User: How can an antibody grip a surface where greasy side chains lie among exposed backbone groups and charges of both signs? My target is a DUF5659 domain-containing protein from candidate phyla bacteria.

Target: MQAENSDYDNGYFTSSELSLCAALITLGFPLYSLDKTNPQKAVFVFKYTPDLDKTIEEFWSKQLRIEPISFFEAQRFVKSRIYGG

Starting Fv: VH: QVQLVQSGAEVKKPGSSVKVSCKASGGDFSFYVISWVRQAPGQGLEWMGGILALSGRINYAQKFQGRVTITADESTSTAYMELSSLRSEDTAVYYCARENLIVLEDSDDDESGLDIWGQGTTVTVSS VL: QSALTQPASVSASPGQSITISCTGTSSDLRYSNNVSWYQQHPGKAPKLLIFDVSKRASGVSHRFSGSKSGNTASLTISGLQAEDEADYYCASEVAAVTYVFGTGTKVTVL

This is the structural model for those sequences.
């Protein structure tokens, strides 16, 4: 169930999975940083909160409930920050 | 320069409700988490609840569950907190405060935590 | 969720250093970096001093520093000055869209 391109690091969670990252943003998980040095594999760093693990688990098991327009807006924002200006 | 401007002071009777507004100017309100924090006279800061404007994701402190309602209106960049069944113990200054969900090093919004606070709204509950 | 525990008051003379502790009632503070510190002068809104455990907010004096070890975060004020006399609160984002504040510490400059 562990997603490729994701990792935990002492108080942070990192991922390059754009759909997961957009879901976490939509649900209010705070972003610590975005490393777009390689735009082909942008790295999102989220600040760890105790509910993060369960949320990621729910995402991959298709149990997560997200309002679709909000998710689309978050995904568009994420792509804009990687490839835009 | 992001600012949060709150509605004016209110005097309320016990048993009534109060609705405080918090209007954001500057920045991208959709990605703000707006927290409501109160402070009774001579007391500490007490988190009441918060909302992410983008999705409407809400959490309430257990103490206020059932009495507090927090909403956000993206079209006016305004968050609201309504506290019902007021009692004298609810006399306090009510603050809104912003956390920017997205912190990017090449942005003016590069700080996290509750970095912008409204001026506070005094609510007095007396007969 | 219980408030984070802080000492009620701390005092010292100008030029001295003080440290304010902030302790959670669970180990969650131990594994996250979501700690922030706020200064509040009488009659004013709180002001962010420190975020992400140890990062200073813009315009905040280098005399303020933050750290965390285990389930305890700390704010250190070095070279204490009269204007540092205020109330100080820690806070933690303990879940998405969820904050907990510390009980607050009154700092008195003697």
């Amino acid at each position: 169930m562990q997603a490729e391109n994701s990792d935990y690091d002492n108080g942070y969670f990192t991922s390059s999975e754009l759909s997961l990252c957009a879901a976490l943003i939509t649900l209010g998980f705070p972003l610590y940083s975005l490393d777009k040095t390689n735009p082909q594999k942008a790295v999102f760093v989220f600040k760890y909160t105790p509910d993060l693990d369960k949320t990621i688990e729910e995402f991959w098991s298709k149990q997560l409930r997200i309002e679709p327009i909000s998710f689309f807006e978050a995904q568009r924002f994420v792509k804009s920050r990687i490839y835009g200006g | 320069q992001v600012q949060l401007v709150q509605s004016g002071a209110e005097v309320k009777k016990p048993g009534s409700s109060v609705k405080v507004s918090c209007k954001a100017s500057g920045g991208d309100f959709s990605f703000y988490v707006i927290s409501w924090v109160r402070q009774a006279p001579g007391q500490g800061l007490e988190w009441m609840g918060g909302i992410l404007a983008l999705s409407g994701r809400i959490n309430y402190a257990q103490k206020f569950q059932g009495r507090v309602t927090i909403t956000a209106d993206e079209s006016t960049s305004t968050a609201y907190m309504e506290l019902s069944s007021l009692r004298s113990e609810d006399t306090a200054v009510y603050y809104c405060a912003r956390e920017n969900l997205i912190v990017l090093e090449d942005s003016d919004d590069d700080e996290s935590g509750l970095d912008i606070w409204g001026q506070g709204t005094t609510v007095t509950v007396s007969s | 969720q219980s408030a984070l525990t802080q000492p009620a008051s701390v005092s010292a003379s100008p030029g001295q250093s003080i440290t304010i502790s902030c302790t959670g009632t669970s180990s969650d503070l131990r594994y996250s970096n979501n700690v922030s510190w706020y200064q509040q002068h009488p009659g004013k809104a709180p002001k962010l001093l420190i975020f992400d455990v140890s990062k200073r907010a813009s315009g905040v004096s280098h005399r303020f520093s933050g750290s965390k070890s285990g389930n305890t975060a700390s704010l250190t004020i070095s070279g204490l000055q009269a204007e540092d006399e205020a109330d100080y609160y820690c806070a933690s984002e303990v879940a998405a869209v969820t904050y907990v504040f510390g009980t607050g510490t009154k700092v008195t400059v003697l």

Expert: It must cover nonpolar patches without stranding polar groups. Every structure and binding effect here is computed, not measured. Numbering is sequential along the heavy chain (HC), light chain (LC) and target, and the parent is the best design so far.

User: HC Ser30, in CDR-H1, has no steady target contact. Would Ser30→Lys be expected to raise or lower binding?

Expert: Raise it, the predictions suggest, so this becomes the parent. Lysine only grazes target Glu73, but opposite charges may attract without close packing.

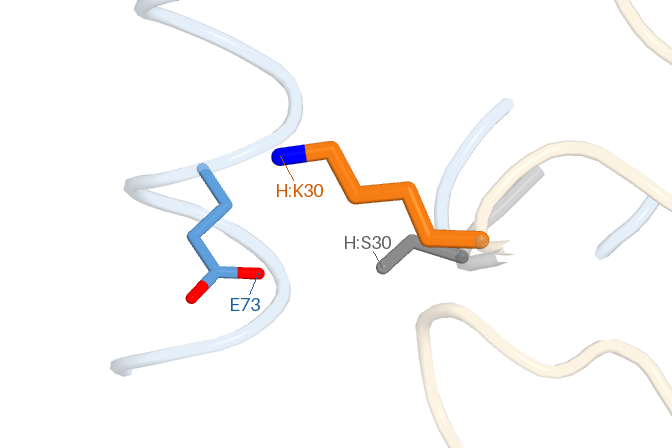
HC Ser30→Lys near target Glu73, with the old side chain gray, the new orange and target residues blue. Here and below, any dashes link polar atoms that lie close in one sampled model; the text counts only contacts that most of the models share.

User: In CDR-H3, HC Ile102 packs against target Ile25, Leu31 and Phe77. In CDR-L3, LC Ala96 meets target Gly28, Phe29 and Asp51. Would I regret ordering Ile102→Asp with Ala96→Ser?

Expert: No, predicted binding improves, and both carry forward. Aspartate keeps Phe77 and forms a salt bridge with target Arg81. Serine adds hydrogen bonds to Asp51 and the target's Leu27 backbone. Either edit could be responsible.

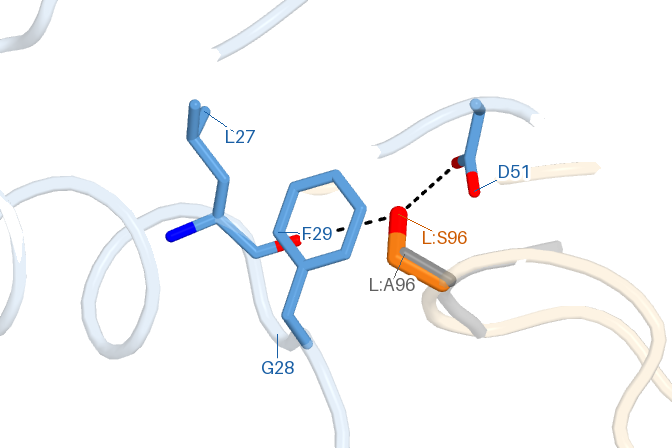
LC Ala96→Ser with target Leu27, Gly28, Phe29 and Asp51.

User: HC Leu101 rests on target Gly28. In CDR-L1, LC Asn33 hydrogen-bonds to the target's Asn10 backbone and packs against its Tyr12. Might Leu101→Tyr with Asn33→Asp be expected to bind more poorly?

Expert: Yes, much poorer binding is expected. Tyrosine adds target Phe29, but aspartate hardly reaches either partner. Unlike asparagine, its side chain cannot donate a hydrogen bond, which may matter.

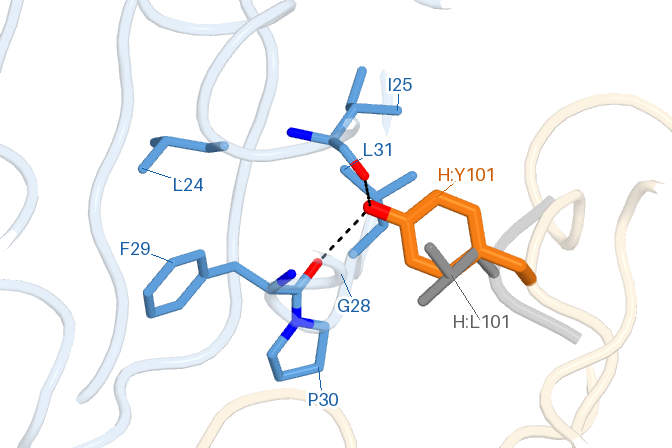
HC Leu101→Tyr amid target Ile25, Gly28, Phe29 and Pro30.

User: HC Glu105 pairs with target Arg81, and HC Ser112 hydrogen-bonds to target Lys47. Which way would Glu105→Pro with Ser112→Asp move predicted binding?

Expert: Sharply down, most likely. Proline contacts target Leu34, Lys36 and Arg81, and aspartate bridges to Lys47, but HC Leu104 leaves target Leu31 and Ser33. Proline may be reshaping the loop.

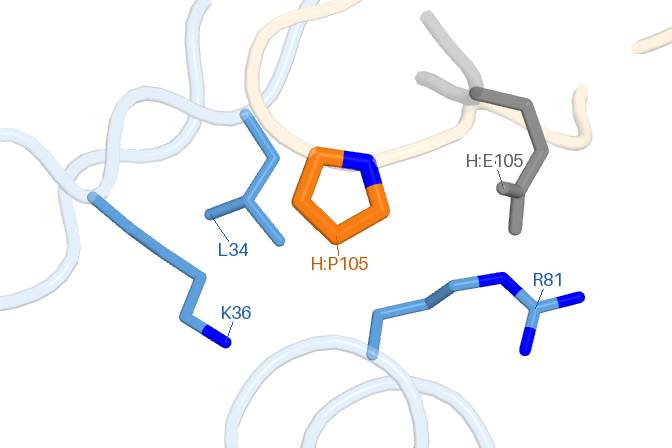
HC Glu105→Pro by target Leu34, Lys36 and Arg81, with the old binder overlaid on the new pose.

User: HC Leu52, in CDR-H2, skims target Ile25 through Gly28. HC Leu104 lies against target Leu31, Ser33, Leu34, Phe44, Phe77 and Arg81. Would I regret Leu52→Tyr with Leu104→Pro?

Expert: Probably; predicted binding gets worse. Tyrosine gains packing and a hydrogen bond to the Ile25 backbone, but proline merely brushes Arg81. Losing leucine's broad coverage plausibly outweighs that gain.

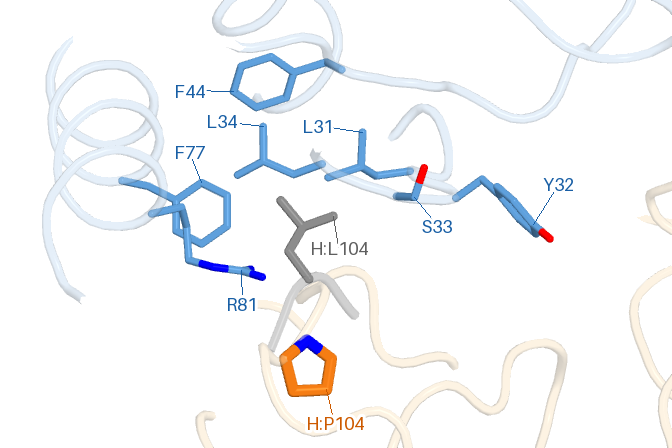
HC Leu104→Pro with target Leu31, Phe44, Phe77 and Arg81.

User: In this parent, HC Lys30 forms a salt bridge with target Glu73. Might Lys30→His be expected to bind more poorly?

Expert: Yes, far more poorly, by prediction. Histidine offers Glu73 only a hydrogen bond, and LC Ser96 loses one to target Asp51. Histidine is mostly neutral, like the original serine, suggesting that charge matters here.

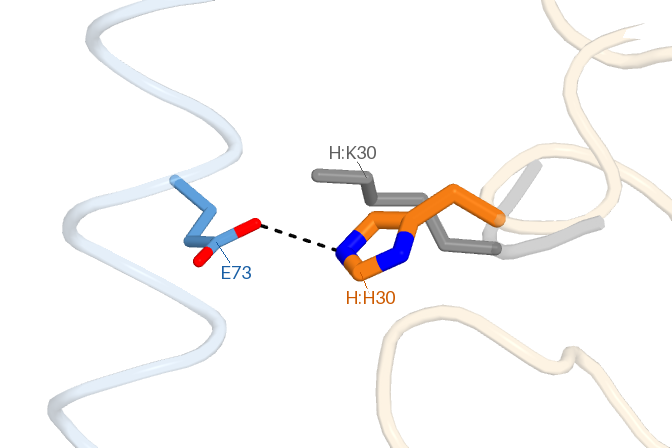
HC Lys30→His beside target Glu73.

User: HC Val103 touches target Leu31 and Tyr32, and LC Ser32 touches target Tyr48. Would Val103→Trp with Ser32→Leu be expected to raise or lower binding?

Expert: Lower it, by prediction. Tryptophan adds target Ser33, but the new leucine finds no steady partner, and HC Leu104 loses target Leu31, Ser33 and Phe44. The bulky ring may displace its neighbor.

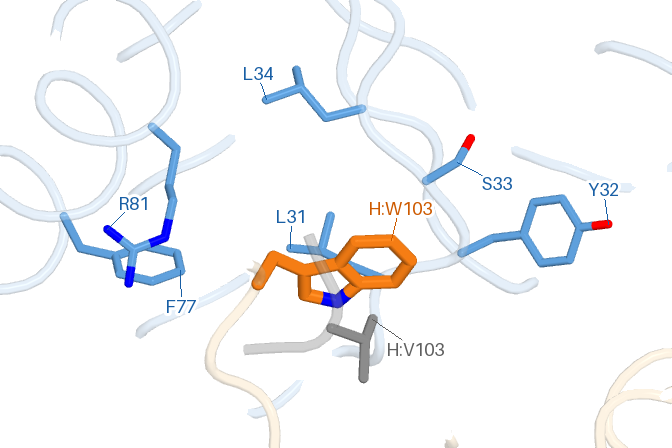
HC Val103→Trp along target Leu31, Tyr32 and Ser33.

User: HC Asp102 contacts target Phe77 and Arg81, and HC Ser112 bonds to target Lys47. Would I regret Asp102→Tyr with Ser112→Asp?

Expert: Probably; predicted binding falls steeply. Tyrosine covers target Ile25, Leu31 and Phe77 but gives up the Arg81 bridge, while Asp112 pairs with Lys47. Asp112 has now appeared in two variants predicted to be much weaker, though never alone, so it is only a suspect.

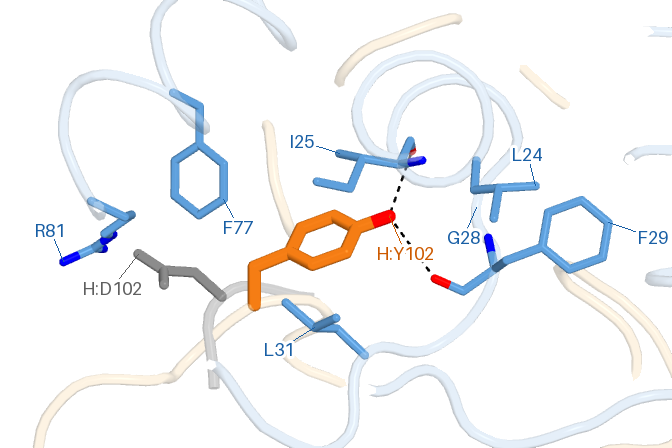
HC Asp102→Tyr with target Ile25, Leu31, Phe77 and Arg81.

User: LC Tyr31 grazes target Gly11 and Tyr48, while LC Asn33 holds target Asn10 and Tyr12. Might Tyr31→Leu with Asn33→Tyr be expected to bind more poorly?

Expert: Yes, a large loss is expected. Leucine just brushes target Tyr8, and the new tyrosine lies against Asn10 and Gly11 without the backbone hydrogen bond. Both Asn33 replacements lose that bond, hinting at its value, though neither is isolated.

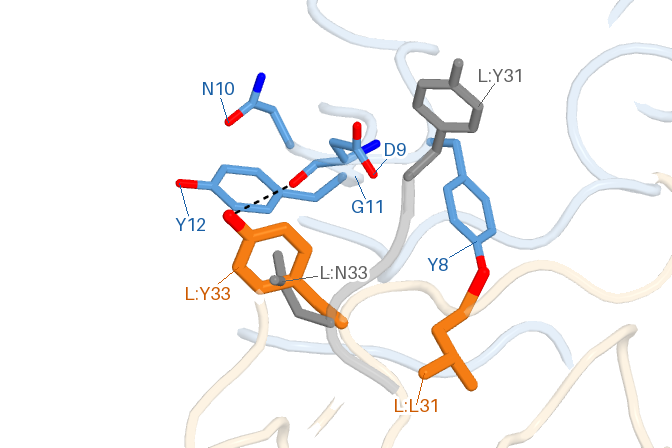
LC Tyr31→Leu and Asn33→Tyr near target Tyr8, Asn10, Gly11 and Tyr12.

User: HC Asp102 still meets target Phe77 and Arg81, and LC Glu93 sits on target Pro30. Would Asp102→Ile with Glu93→Leu be predicted to raise or lower binding?

Expert: Raise it, most likely, and both enter the parent. Isoleucine regains target Ile25 and Leu31, leucine covers Pro30 and target Thr49, and HC Leu101 packs more widely. Nonpolar side chains probably suit these patches. The earlier gain may therefore have come from LC Ser96, though no variant separates the effects.

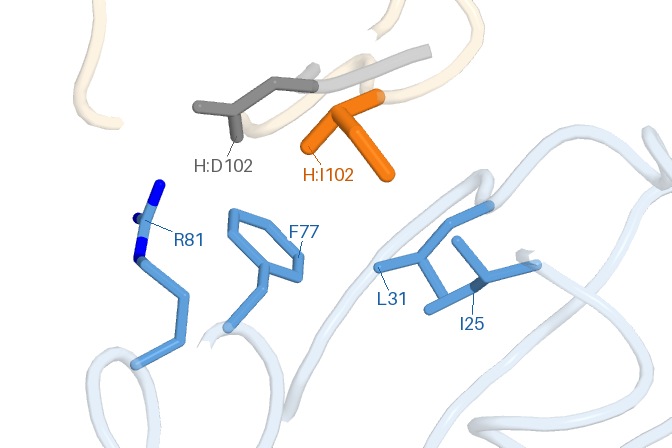
HC Asp102→Ile with target Ile25, Leu31, Phe77 and Arg81.

User: HC Asp106 now bridges to target Arg81, and LC Val94 skims target Thr49 and Pro50. Would I regret Asp106→Ile with Val94→Asn?

Expert: Probably; predicted binding gets much worse. Isoleucine makes no steady contact, and asparagine only grazes Pro50. The lost salt bridge is the likelier cause.

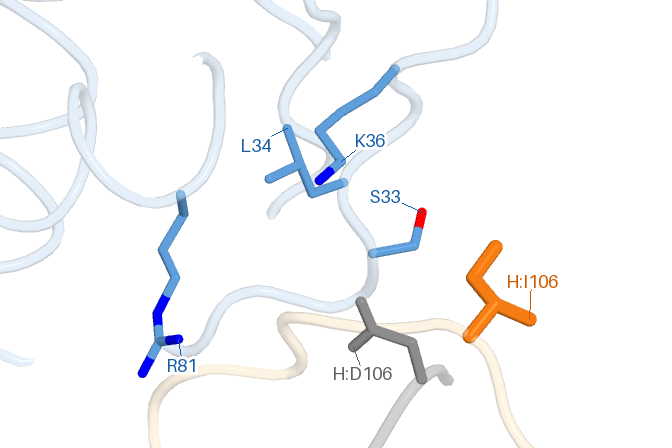
HC Asp106→Ile near target Lys36 and Arg81.

User: HC Ser55 hydrogen-bonds to the target's Thr26 backbone, and HC Ile102 covers target Ile25, Leu31 and Phe77. Might Ser55→Val with Ile102→Val be expected to bind more poorly?

Expert: Yes, much poorer binding is expected. Val55 touches Thr26 and target Ser70 but has no hydroxyl for the bond, and the shorter Val102 misses Ile25. Either loss could contribute.

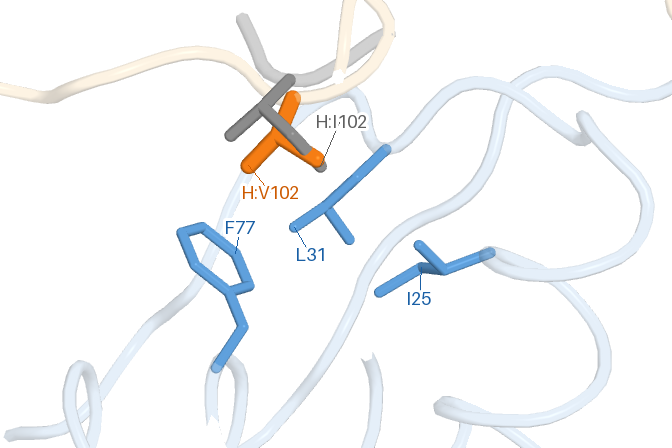
HC Ile102→Val with target Ile25, Leu31 and Phe77.

User: Would HC Asp106→Glu, at the salt bridge to target Arg81, be expected to raise or lower binding?

Expert: Neither; predicted binding is about unchanged, so the parent stays. Glutamate keeps the bridge, suggesting that charge matters more than length.

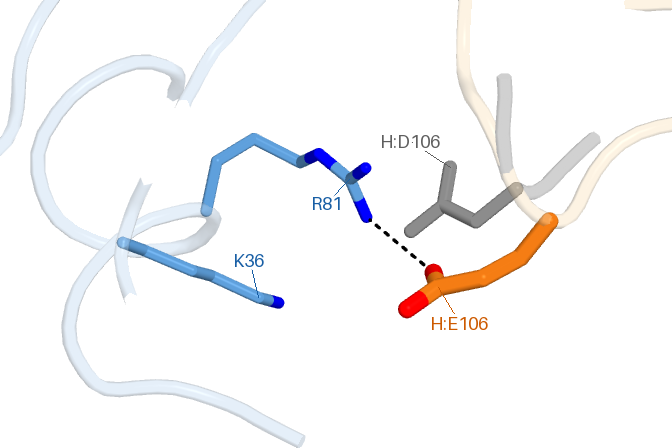
HC Asp106→Glu near target Lys36 and Arg81.

User: HC Arg57 packs against target Leu27 and hydrogen-bonds to its backbone. LC Leu93 covers target Pro30 and Thr49. Would I regret Arg57→Ile with Leu93→Tyr?

Expert: Probably; predicted binding gets worse. Both keep their packing partners, but isoleucine cannot make the hydrogen bond, which may explain the drop.

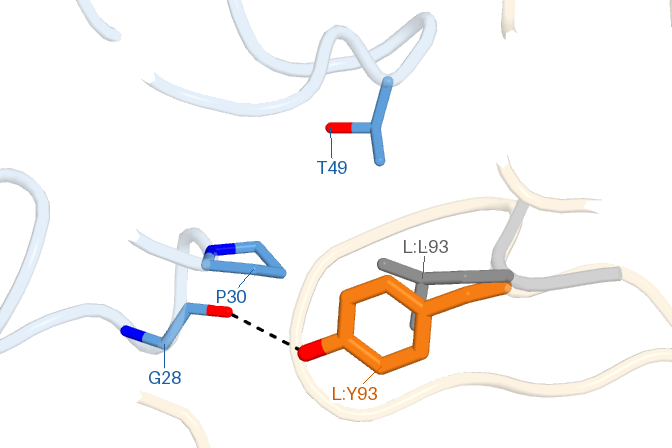
LC Leu93→Tyr with target Gly28, Pro30 and Thr49.

User: HC Leu101 packs against target Ile25, Gly28, Phe29 and Pro30, and pairs backbone to backbone with target Leu31. Might Leu101→Ile be expected to bind more poorly?

Expert: No; predicted binding is similar, and the parent stays. Isoleucine drops Phe29 but keeps the rest, so either aliphatic shape seems to fit.

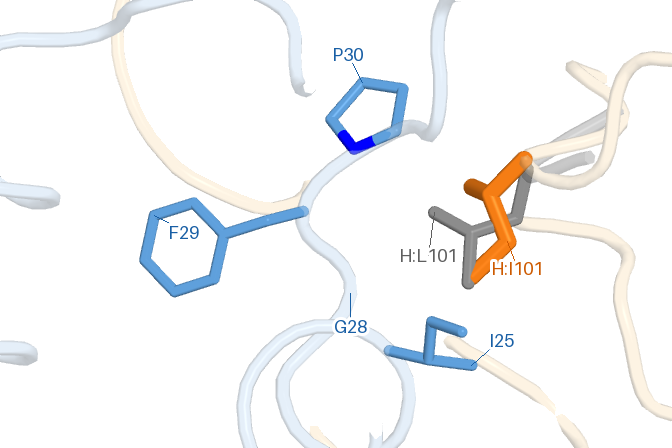
HC Leu101→Ile with target Ile25, Gly28, Phe29 and Pro30.

User: Which design is best overall?

Expert: The one carrying HC Ser30→Lys, LC Glu93→Leu and LC Ala96→Ser, with HC Ile102 restored. It is predicted to bind far better than the start, with a confidently modelled interface.

Final Fv: VH: QVQLVQSGAEVKKPGSSVKVSCKASGGDFKFYVISWVRQAPGQGLEWMGGILALSGRINYAQKFQGRVTITADESTSTAYMELSSLRSEDTAVYYCARENLIVLEDSDDDESGLDIWGQGTTVTVSS VL: QSALTQPASVSASPGQSITISCTGTSSDLRYSNNVSWYQQHPGKAPKLLIFDVSKRASGVSHRFSGSKSGNTASLTISGLQAEDEADYYCASLVASVTYVFGTGTKVTVL

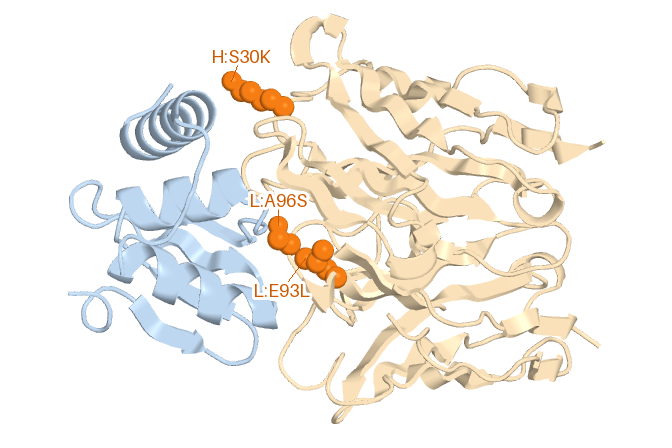
The final complex, with the target pale blue, the binder pale orange and side chains that differ from the start as orange spheres.

User: What does this target want from a binder?

Expert: The predictions favor an aliphatic core in CDR-H3: leucine or isoleucine at HC 101, Ile102 over target Ile25, Leu31 and Phe77, and Leu104 alongside. LC Leu93 extends that cover to target Pro30 and Thr49.

Around it, they favor hydrogen-bond donors facing the target's backbone, namely HC Ser55, HC Arg57, LC Asn33 and LC Ser96. They also favor an acid at HC 106 for target Arg81, and lysine at HC 30 near target Glu73, although that contact is not steady in the final model.

They argue against removing those donors or charges, against proline or bulky aromatics at the CDR-H3 positions tried, and against aspartate at HC 112. Most of this evidence comes from paired edits, so blame on any single residue remains tentative.